# Nanobody substitutions against a DUF2071 domain-containing protein

The target is a DUF2071 domain-containing protein, with the sequence: METVAGVEALTVWIGVERFDNGADVRVRVRFFADRPHEVEVAGFANAASVPLSHLILTATMGNWARLRRLHLADRIVTAAELWPDFSGTAFAEHARFPLSELSREDGAAIVSATGDEEDPWSVEYSPDTATHWRFLGRRAAQTWRVDDPHPELEAVVNARWSYWASASPIPGGPAYENFEIIEPFRQGAAFRFSVEEVRPPE

The starting nanobody, numbered sequentially along the chain, is: EVQLVESGGGLVQAGGSLRLSCAASGSISGIYARGWYRQAPGKQRVVVASIDSDGNTEYSNSVKGRFTISRDNAKNTVYLQMNSLKPEDTAVYYCWLNDLLRRNYWGQGTQVTVSS

Backbone model:
Amino acid sequence: METVAGVEALTVWIGVERFDNGADVRVRVRFFADRPHEVEVAGFANAASVPLSHLILTATMGNWARLRRLHLADRIVTAAELWPDFSGTAFAEHARFPLSELSREDGAAIVSATGDEEDPWSVEYSPDTATHWRFLGRRAAQTWRVDDPHPELEAVVNARWSYWASASPIPGGPAYENFEIIEPFRQGAAFRFSVEEVRPPE
Amino acid sequence: EVQLVESGGGLVQAGGSLRLSCAASGSISGIYARGWYRQAPGKQRVVVASIDSDGNTEYSNSVKGRFTISRDNAKNTVYLQMNSLKPEDTAVYYCWLNDLLRRNYWGQGTQVTVSS
């Protein structure tokens, strides 16, 4: 435990095995006492690393909570709108959204994925959906917040009709599985990810 | 820039087979996944089959059990073996590659026509 800017924080350093392409990195993860639903992630290239071009951070399992609504600055985009003929177990192609389409709050880039059910506690699952995929719970949102975004920052999503690595259907149609932030690599750039209760629209 | 070149399309009778090939060339920063999409006249392009960097395969429900995706990494080539073809399989088939930066690359497409 340590103090960061007057807030008690747990800092965890994660050593990652050297990648086959020569990337050699470590990751700093921070949990702040005043923001219990948020994690801060920062990547660092070790001295032995080849030059890194980009950092990709992936939040996954959004389809477990049936996250179908992506909140951009001026619109909400759904998985069904992006991939209207999406079917089967394969990944939909990735959809990319540049920084200019993301919401800004005091200079920070903010993008969220939310569900669309009126009552997520009463969702009906197909008998073909394996029990461990069934989730009945409070509405949650996945949110990326980047206080100092690179001009080339992108939010990137993909989706599936079925749950990961299975034929188990997702009730209500395709949902976002991966929710990624991508930008050119900068030593120690920090990204905040949270899972919170549903925010008001807009 | 990545280039994808499809081959192996054509006209075939229902119940027949075709094998599609797609060779990739150019500056590829790494492969997240590759596969095949198809587009029937007046419809949107939809996924048929994919294979990821670990070799895991996925298929649309309409082709599962009839189509097989495979790859030859030494030749930078992905294949689609299409068996038990049906008239509803008639479409332009596109080779697809998704790189490690999540960029999508597409081939020019190859026509597959299945006559009844």

All structures and binding effects described here are computed rather than measured, and they may be mistaken.

## 1. R102S

Binder Arg102, in CDR3, lies against target Ile56, His94, Val156, Glu180 and Ile182. It forms a salt bridge with Glu180, and its backbone hydrogen-bonds to target Arg96. If R102S is made, the binder is predicted to bind worse, and the starting design is kept. No reliable binding pose emerges. Serine probably lacks both the length to cover this partly hydrophobic patch and the charge to pair with Glu180.

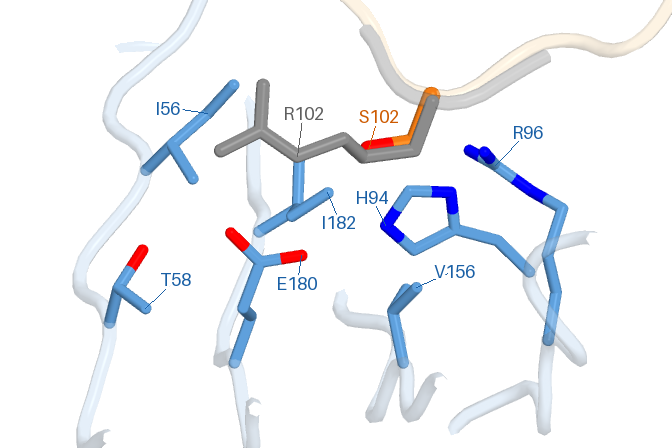
R102S is overlaid on the earlier pose, with the old side chain in gray, the new one in orange and target residues, including Ile56, His94 and Glu180, in blue. Here and below, any dashes link polar atoms that lie close in one sampled model; only those that persist from model to model count as bonds in the text.

## 2. Y59F, N98G and R102P

In the starting design, the backbone of CDR2 Tyr59 hydrogen-bonds to target Thr89, CDR3 Asn98 hydrogen-bonds to target His94, and Arg102 occupies the patch around target Glu180. Predicted binding under Y59F, N98G and R102P is impaired, and the substitutions are dropped. The variant cannot be placed with confidence. Losing the arginine could be sufficient, given design 1, but the three effects are not separated.

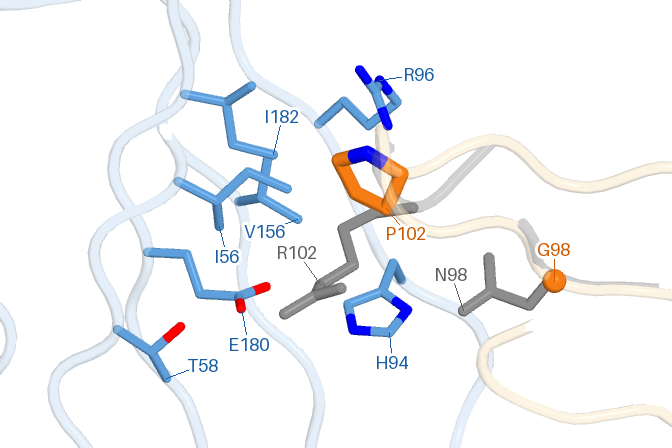
R102P and N98G are overlaid on the earlier pose beside target His94, Arg96 and Glu180.

## 3. L101N

CDR3 Leu101 rests against target His54 and makes a backbone hydrogen bond to target Arg96. With L101N, the binder is expected to bind less tightly, so leucine stays. The modelled pose is uncertain. Asparagine is close to leucine in size but polar, which suggests that a nonpolar surface suits the contact with the histidine ring.

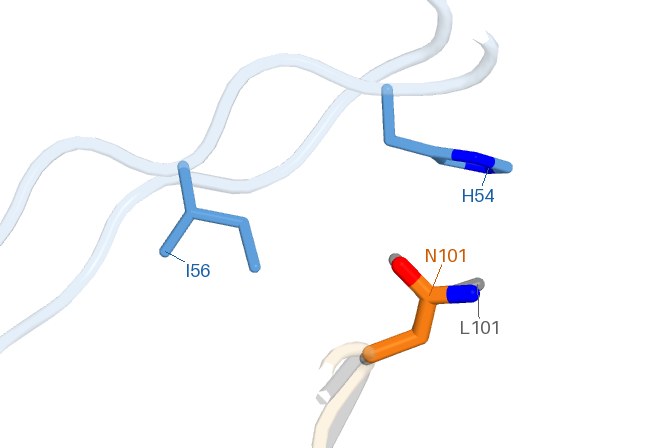
L101N is overlaid on the earlier pose near target His54 and Ile56.

## 4. L100F, L101K and R102L

These three substitutions are adjacent in CDR3. Leu100 only grazes target Ile56, Leu101 meets target His54, and Arg102 pairs with target Glu180. The variant's predicted engagement with the target fades, and it is discarded. No dependable pose is found. It removes two residues whose individual replacement is already unfavorable, so little can be concluded about Phe100.

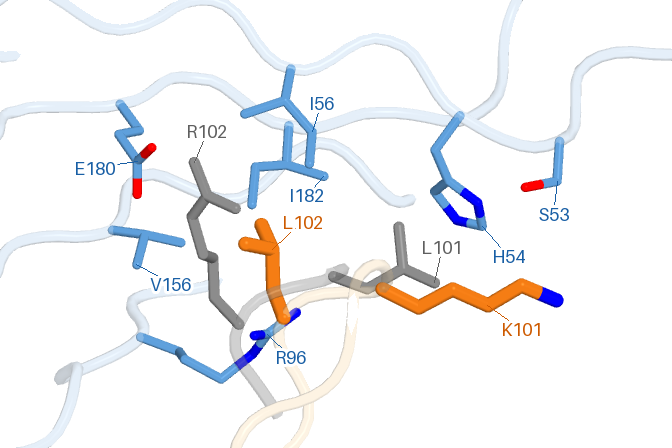
R102L and L101K are overlaid on the earlier pose near target His54, Ile56 and Glu180.

## 5. R103K

CDR3 Arg103 makes only marginal contact with target Arg96. The sequence containing R103K is predicted to bind with about unchanged tightness, and the starting design remains the best design so far. Lys103 brushes the same residue. The exchange is probably tolerated because it retains a long, positive side chain at a position with little direct role in the interface.

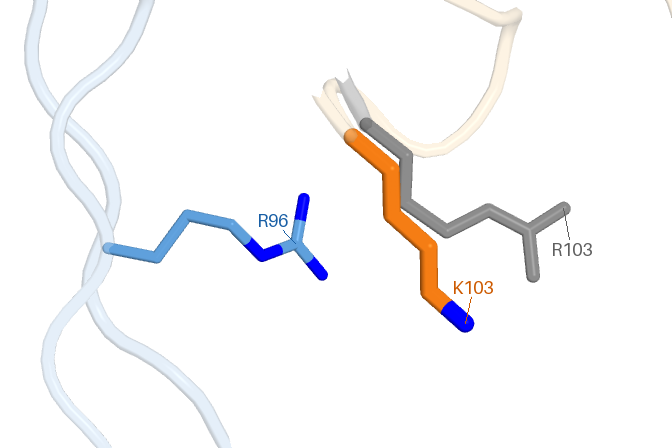
R103K is shown beside target Arg96.

## 6. L101Y

This substitution puts an aromatic ring where binder Leu101 touches target His54. If L101Y is made, the binder is expected to bind worse, and leucine is again retained. The complex has no well-defined pose. Together with design 3, this suggests that the site prefers leucine's particular size and aliphatic shape to either a polar amide or a larger ring.

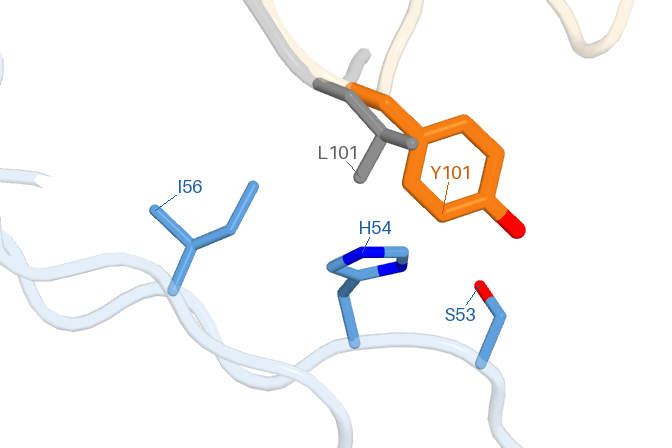
L101Y is overlaid on the earlier pose near target Ser53, His54 and Ile56.

## 7. S50N and E58H

In CDR2, Ser50 scarcely reaches target Ala90, while Glu58 lies against target Thr89 and Ala90 and forms a salt bridge with target Arg160. Predicted binding under S50N and E58H is greatly improved, and this becomes the best design so far.

Asn50 contacts target Ala90 and Phe91 and hydrogen-bonds to the Phe91 backbone. His58 gives up the salt bridge, but hydrogen-bonds to the Thr89 backbone and packs against Thr89, Ala90 and Phe91. Binder Ala33 also gains contact with Phe91, and binder Tyr59 forms main-chain-to-main-chain hydrogen bonds with Thr89 and Ala90. Framework Trp106 loses its contact with target Glu93. The pair appears to draw CDR2 snugly against this target loop, although this comparison cannot divide the credit.

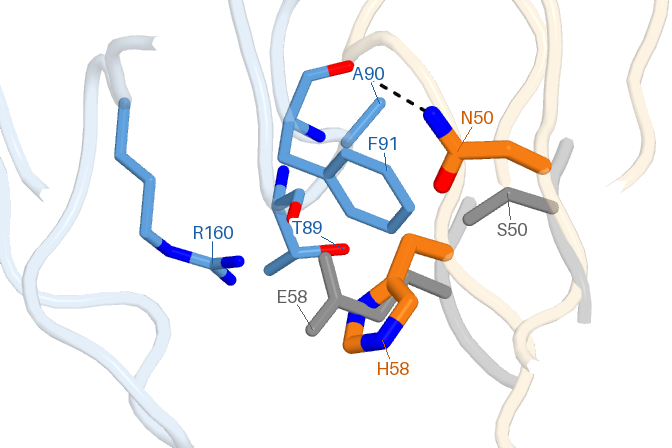
E58H and S50N are shown with target Thr89, Ala90, Phe91 and Arg160.

## 8. H58E

Binder His58, which contacts target Thr89, Ala90 and Phe91, returns to glutamate while Asn50 stays. With H58E, the binder is expected to bind far less tightly, so histidine is kept. Glu58 touches Thr89 and Ala90 and hydrogen-bonds to Thr89, but it misses Phe91 and the Thr89 backbone, and the salt bridge with target Arg160 does not return. Framework Asn61 also loses a backbone hydrogen bond to target Ser87. This isolates His58 as important alongside Asn50, probably because its ring offers both packing and a hydrogen bond to the loop's main chain.

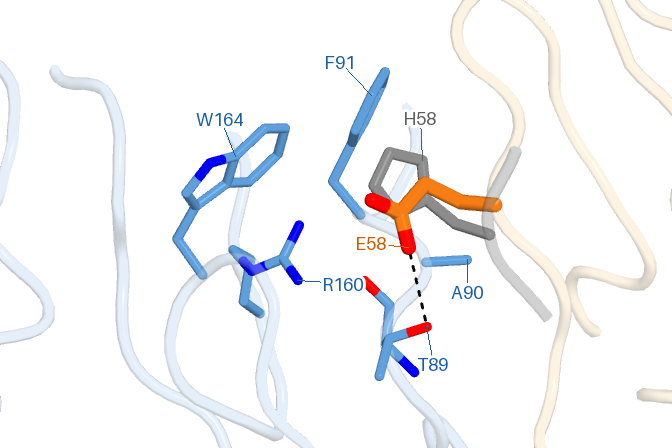
H58E is shown with target Thr89, Ala90, Phe91, Arg160 and Trp164.

## 9. N98Y

CDR3 Asn98 hydrogen-bonds to target His94. The N98Y variant's predicted engagement with the target fades sharply, and the substitution is rejected. No trustworthy pose remains to inspect. A plausible explanation is that tyrosine is too bulky for the space beside His94, so the penalty need not come from the hydrogen bond itself.

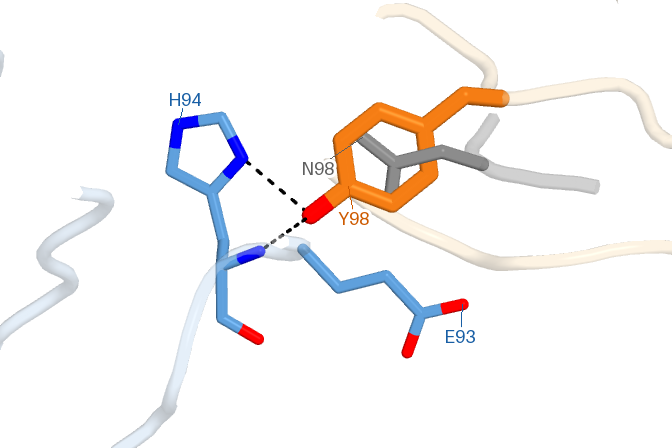
N98Y is shown near target Glu93 and His94.

## 10. N50R and R102L

Binder Asn50 contacts target Ala90 and Phe91 and bonds to the Phe91 backbone, while binder Arg102 spans the patch around target Glu180. The sequence containing N50R and R102L is predicted to bind much more loosely and is set aside. Its placement on the target is unresolved. Arginine may crowd the loop at position 50, and leucine cannot form the salt bridge at position 102; either or both could be responsible.

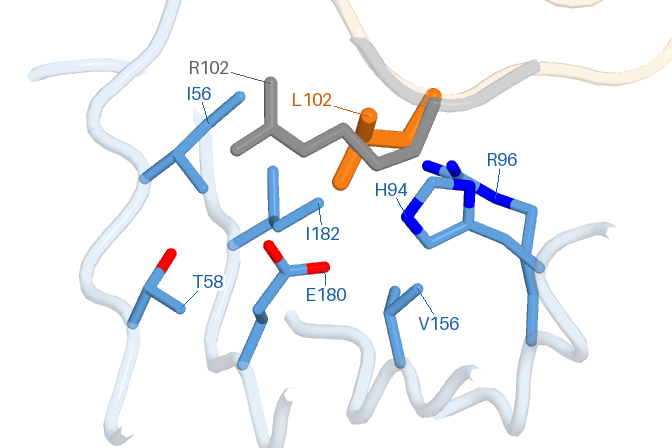
R102L is shown among target Ile56, His94, Val156, Glu180 and Ile182.

## 11. N50L and Y59H

Both CDR2 residues hydrogen-bond to the target loop's backbone, Asn50 through its side chain to Phe91 and Tyr59 through its main chain to Thr89 and Ala90. If N50L and Y59H are made, the binder is predicted to bind far worse, and neither is kept. No convincing pose is obtained. Leucine cannot reproduce the amide's hydrogen bond, which may matter, but a contribution from His59 cannot be excluded.

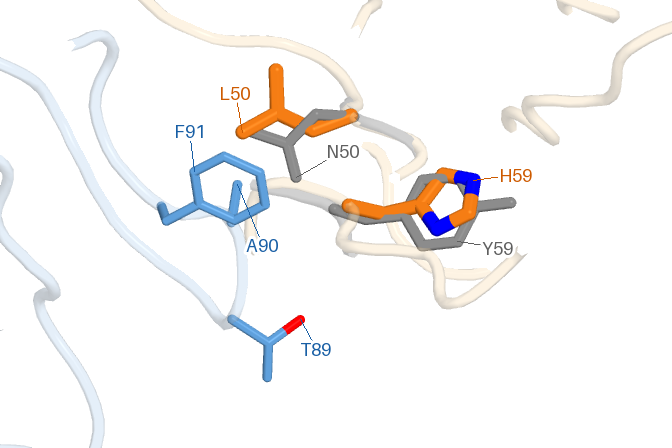
Y59H and N50L are overlaid on the earlier pose beside target Thr89, Ala90 and Phe91.

## 12. W96H

Binder Trp96, at the base of CDR3, lies against target Phe91 and Glu93. Predicted binding under W96H is improved, making this the best design so far. His96 keeps the Glu93 contact but no longer reaches Phe91, and binder Trp106 regains its contact with Glu93. The smaller, more polar ring may suit the neighboring carboxylate and leave it room to settle against Trp106.

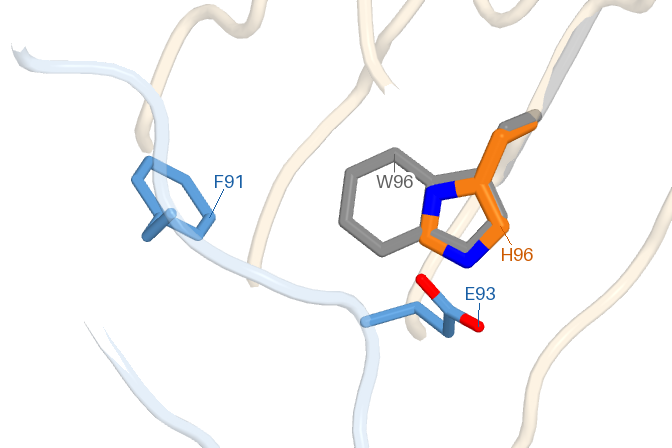
W96H is shown with target Phe91 and Glu93.

## 13. Y59I, R103D and N104R

Binder Tyr59 pairs its backbone with target Thr89 and Ala90, and binder Arg103 skims target Arg96. CDR3 Asn104 touches target Glu93 and hydrogen-bonds to the backbone of target His94. With Y59I, R103D and N104R, the binder is expected to bind much less tightly, and the set is discarded. The pose is indeterminate. Loss of the Asn104 hydrogen bond is one possible cause, but the charge reversal at 103 and the branched side chain at 59 are also candidates.

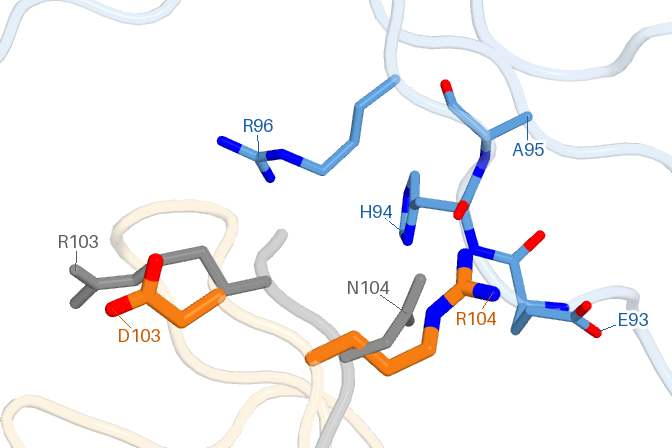
N104R and R103D are overlaid on the earlier pose beside target Glu93, His94, Ala95 and Arg96.

## 14. L101D and R102T

Binder Leu101 meets target His54, binder Arg102 reaches target Glu180 and its hydrophobic neighbors, and both make backbone hydrogen bonds to target Arg96. The variant's modelled engagement with the target fades markedly, so both residues are retained. No credible pose results. As in designs 1 and 3, short polar side chains appear to be poor replacements here, though their separate costs are unknown.

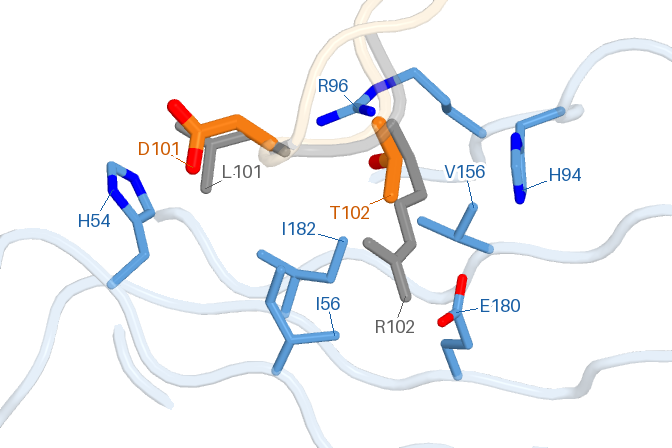
R102T and L101D are overlaid on the earlier pose near target His54, Ile56 and Glu180.

## 15. D54G, Y59W and N98S

In the binder, CDR2 Asp54 has no persistent target contact, Tyr59 bonds through its backbone to target Thr89 and Ala90, and Asn98 hydrogen-bonds to target His94. The sequence containing D54G, Y59W and N98S is predicted to bind more tightly and becomes the best design so far.

Trp59 preserves the backbone bonds and adds packing against Thr89, while binder Asn61 gains contact with target Gly88. Gly54 still makes no steady contact, and Ser98 only grazes His94. The extra packing may explain the gain, but no substitution is tested alone. The Asn98 hydrogen bond seems dispensable in this setting, consistent with bulk being the difficulty in design 9.

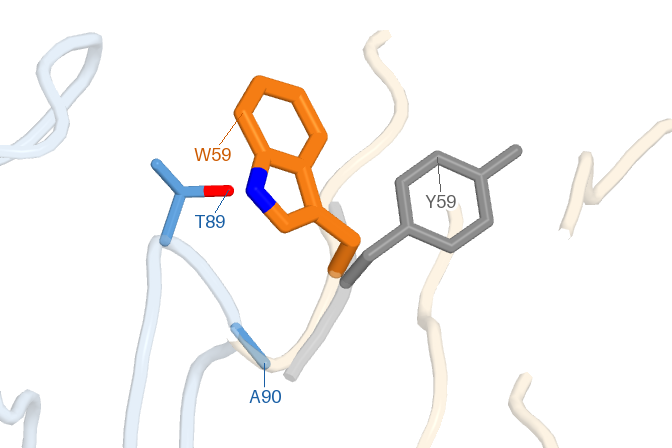
Y59W is shown with target Thr89 and Ala90.

## 16. L101P

Binder Leu101 still rests on target His54, with its backbone bonded to target Arg96. If L101P is made, the binder is predicted to bind worse, and leucine stays. Pro101 retains both interactions, so the contacts do not explain the decline. Its rigid ring may restrict the shape of CDR3.

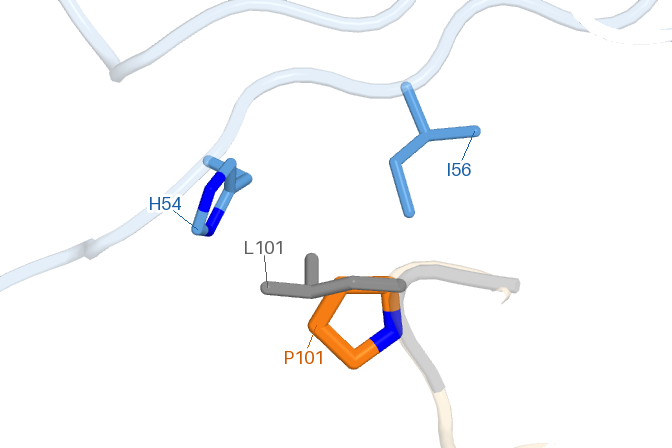
L101P is shown near target His54 and Ile56.

## Final design and target preferences

Design 15 is the best overall. It carries S50N, D54G, E58H, Y59W, W96H and N98S, has a confidently modelled interface, and is predicted to bind far better than the starting nanobody.

Its sequence is: EVQLVESGGGLVQAGGSLRLSCAASGSISGIYARGWYRQAPGKQRVVVANIDSGGNTHWSNSVKGRFTISRDNAKNTVYLQMNSLKPEDTAVYYCHLSDLLRRNYWGQGTQVTVSS

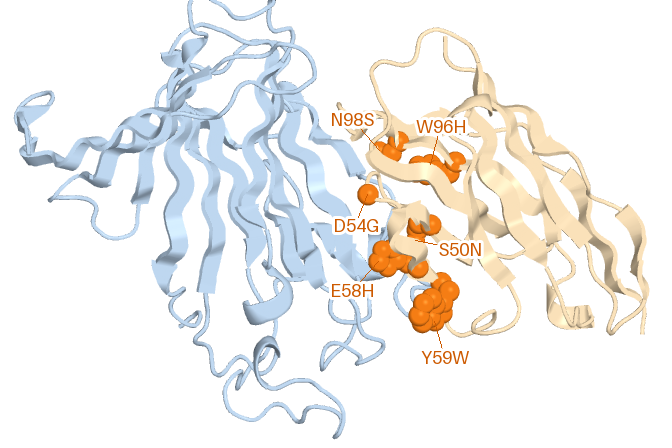
The whole final complex shows the target in pale blue, the binder in pale orange and the side chains that differ from the start as orange spheres.

The predictions favor a binder that follows the target loop from Ser87 to His94, combining backbone hydrogen bonds with close packing. Histidine at binder position 58 has direct support over glutamate. A small amide at 50 and tryptophan at 59 fit the same loop, although each is favored only in combination. Beside target Glu93, histidine is preferred to tryptophan at binder position 96. Binder Tyr37, Asn104 and Trp106 also contact Glu93, but are not tested individually.

On the neighboring target strands, the predictions favor a long, positive arginine at binder position 102 to cover Ile56, Val156 and Ile182 and pair with Glu180. They also favor the nonpolar leucine at 101 against target His54. Binder position 103 accepts either arginine or lysine, and 98 accommodates asparagine or, in combination, serine. The changes to avoid are shortening or neutralizing Arg102, placing polar, aromatic or proline residues at 101, adding bulk at 98, and restoring glutamate at 58.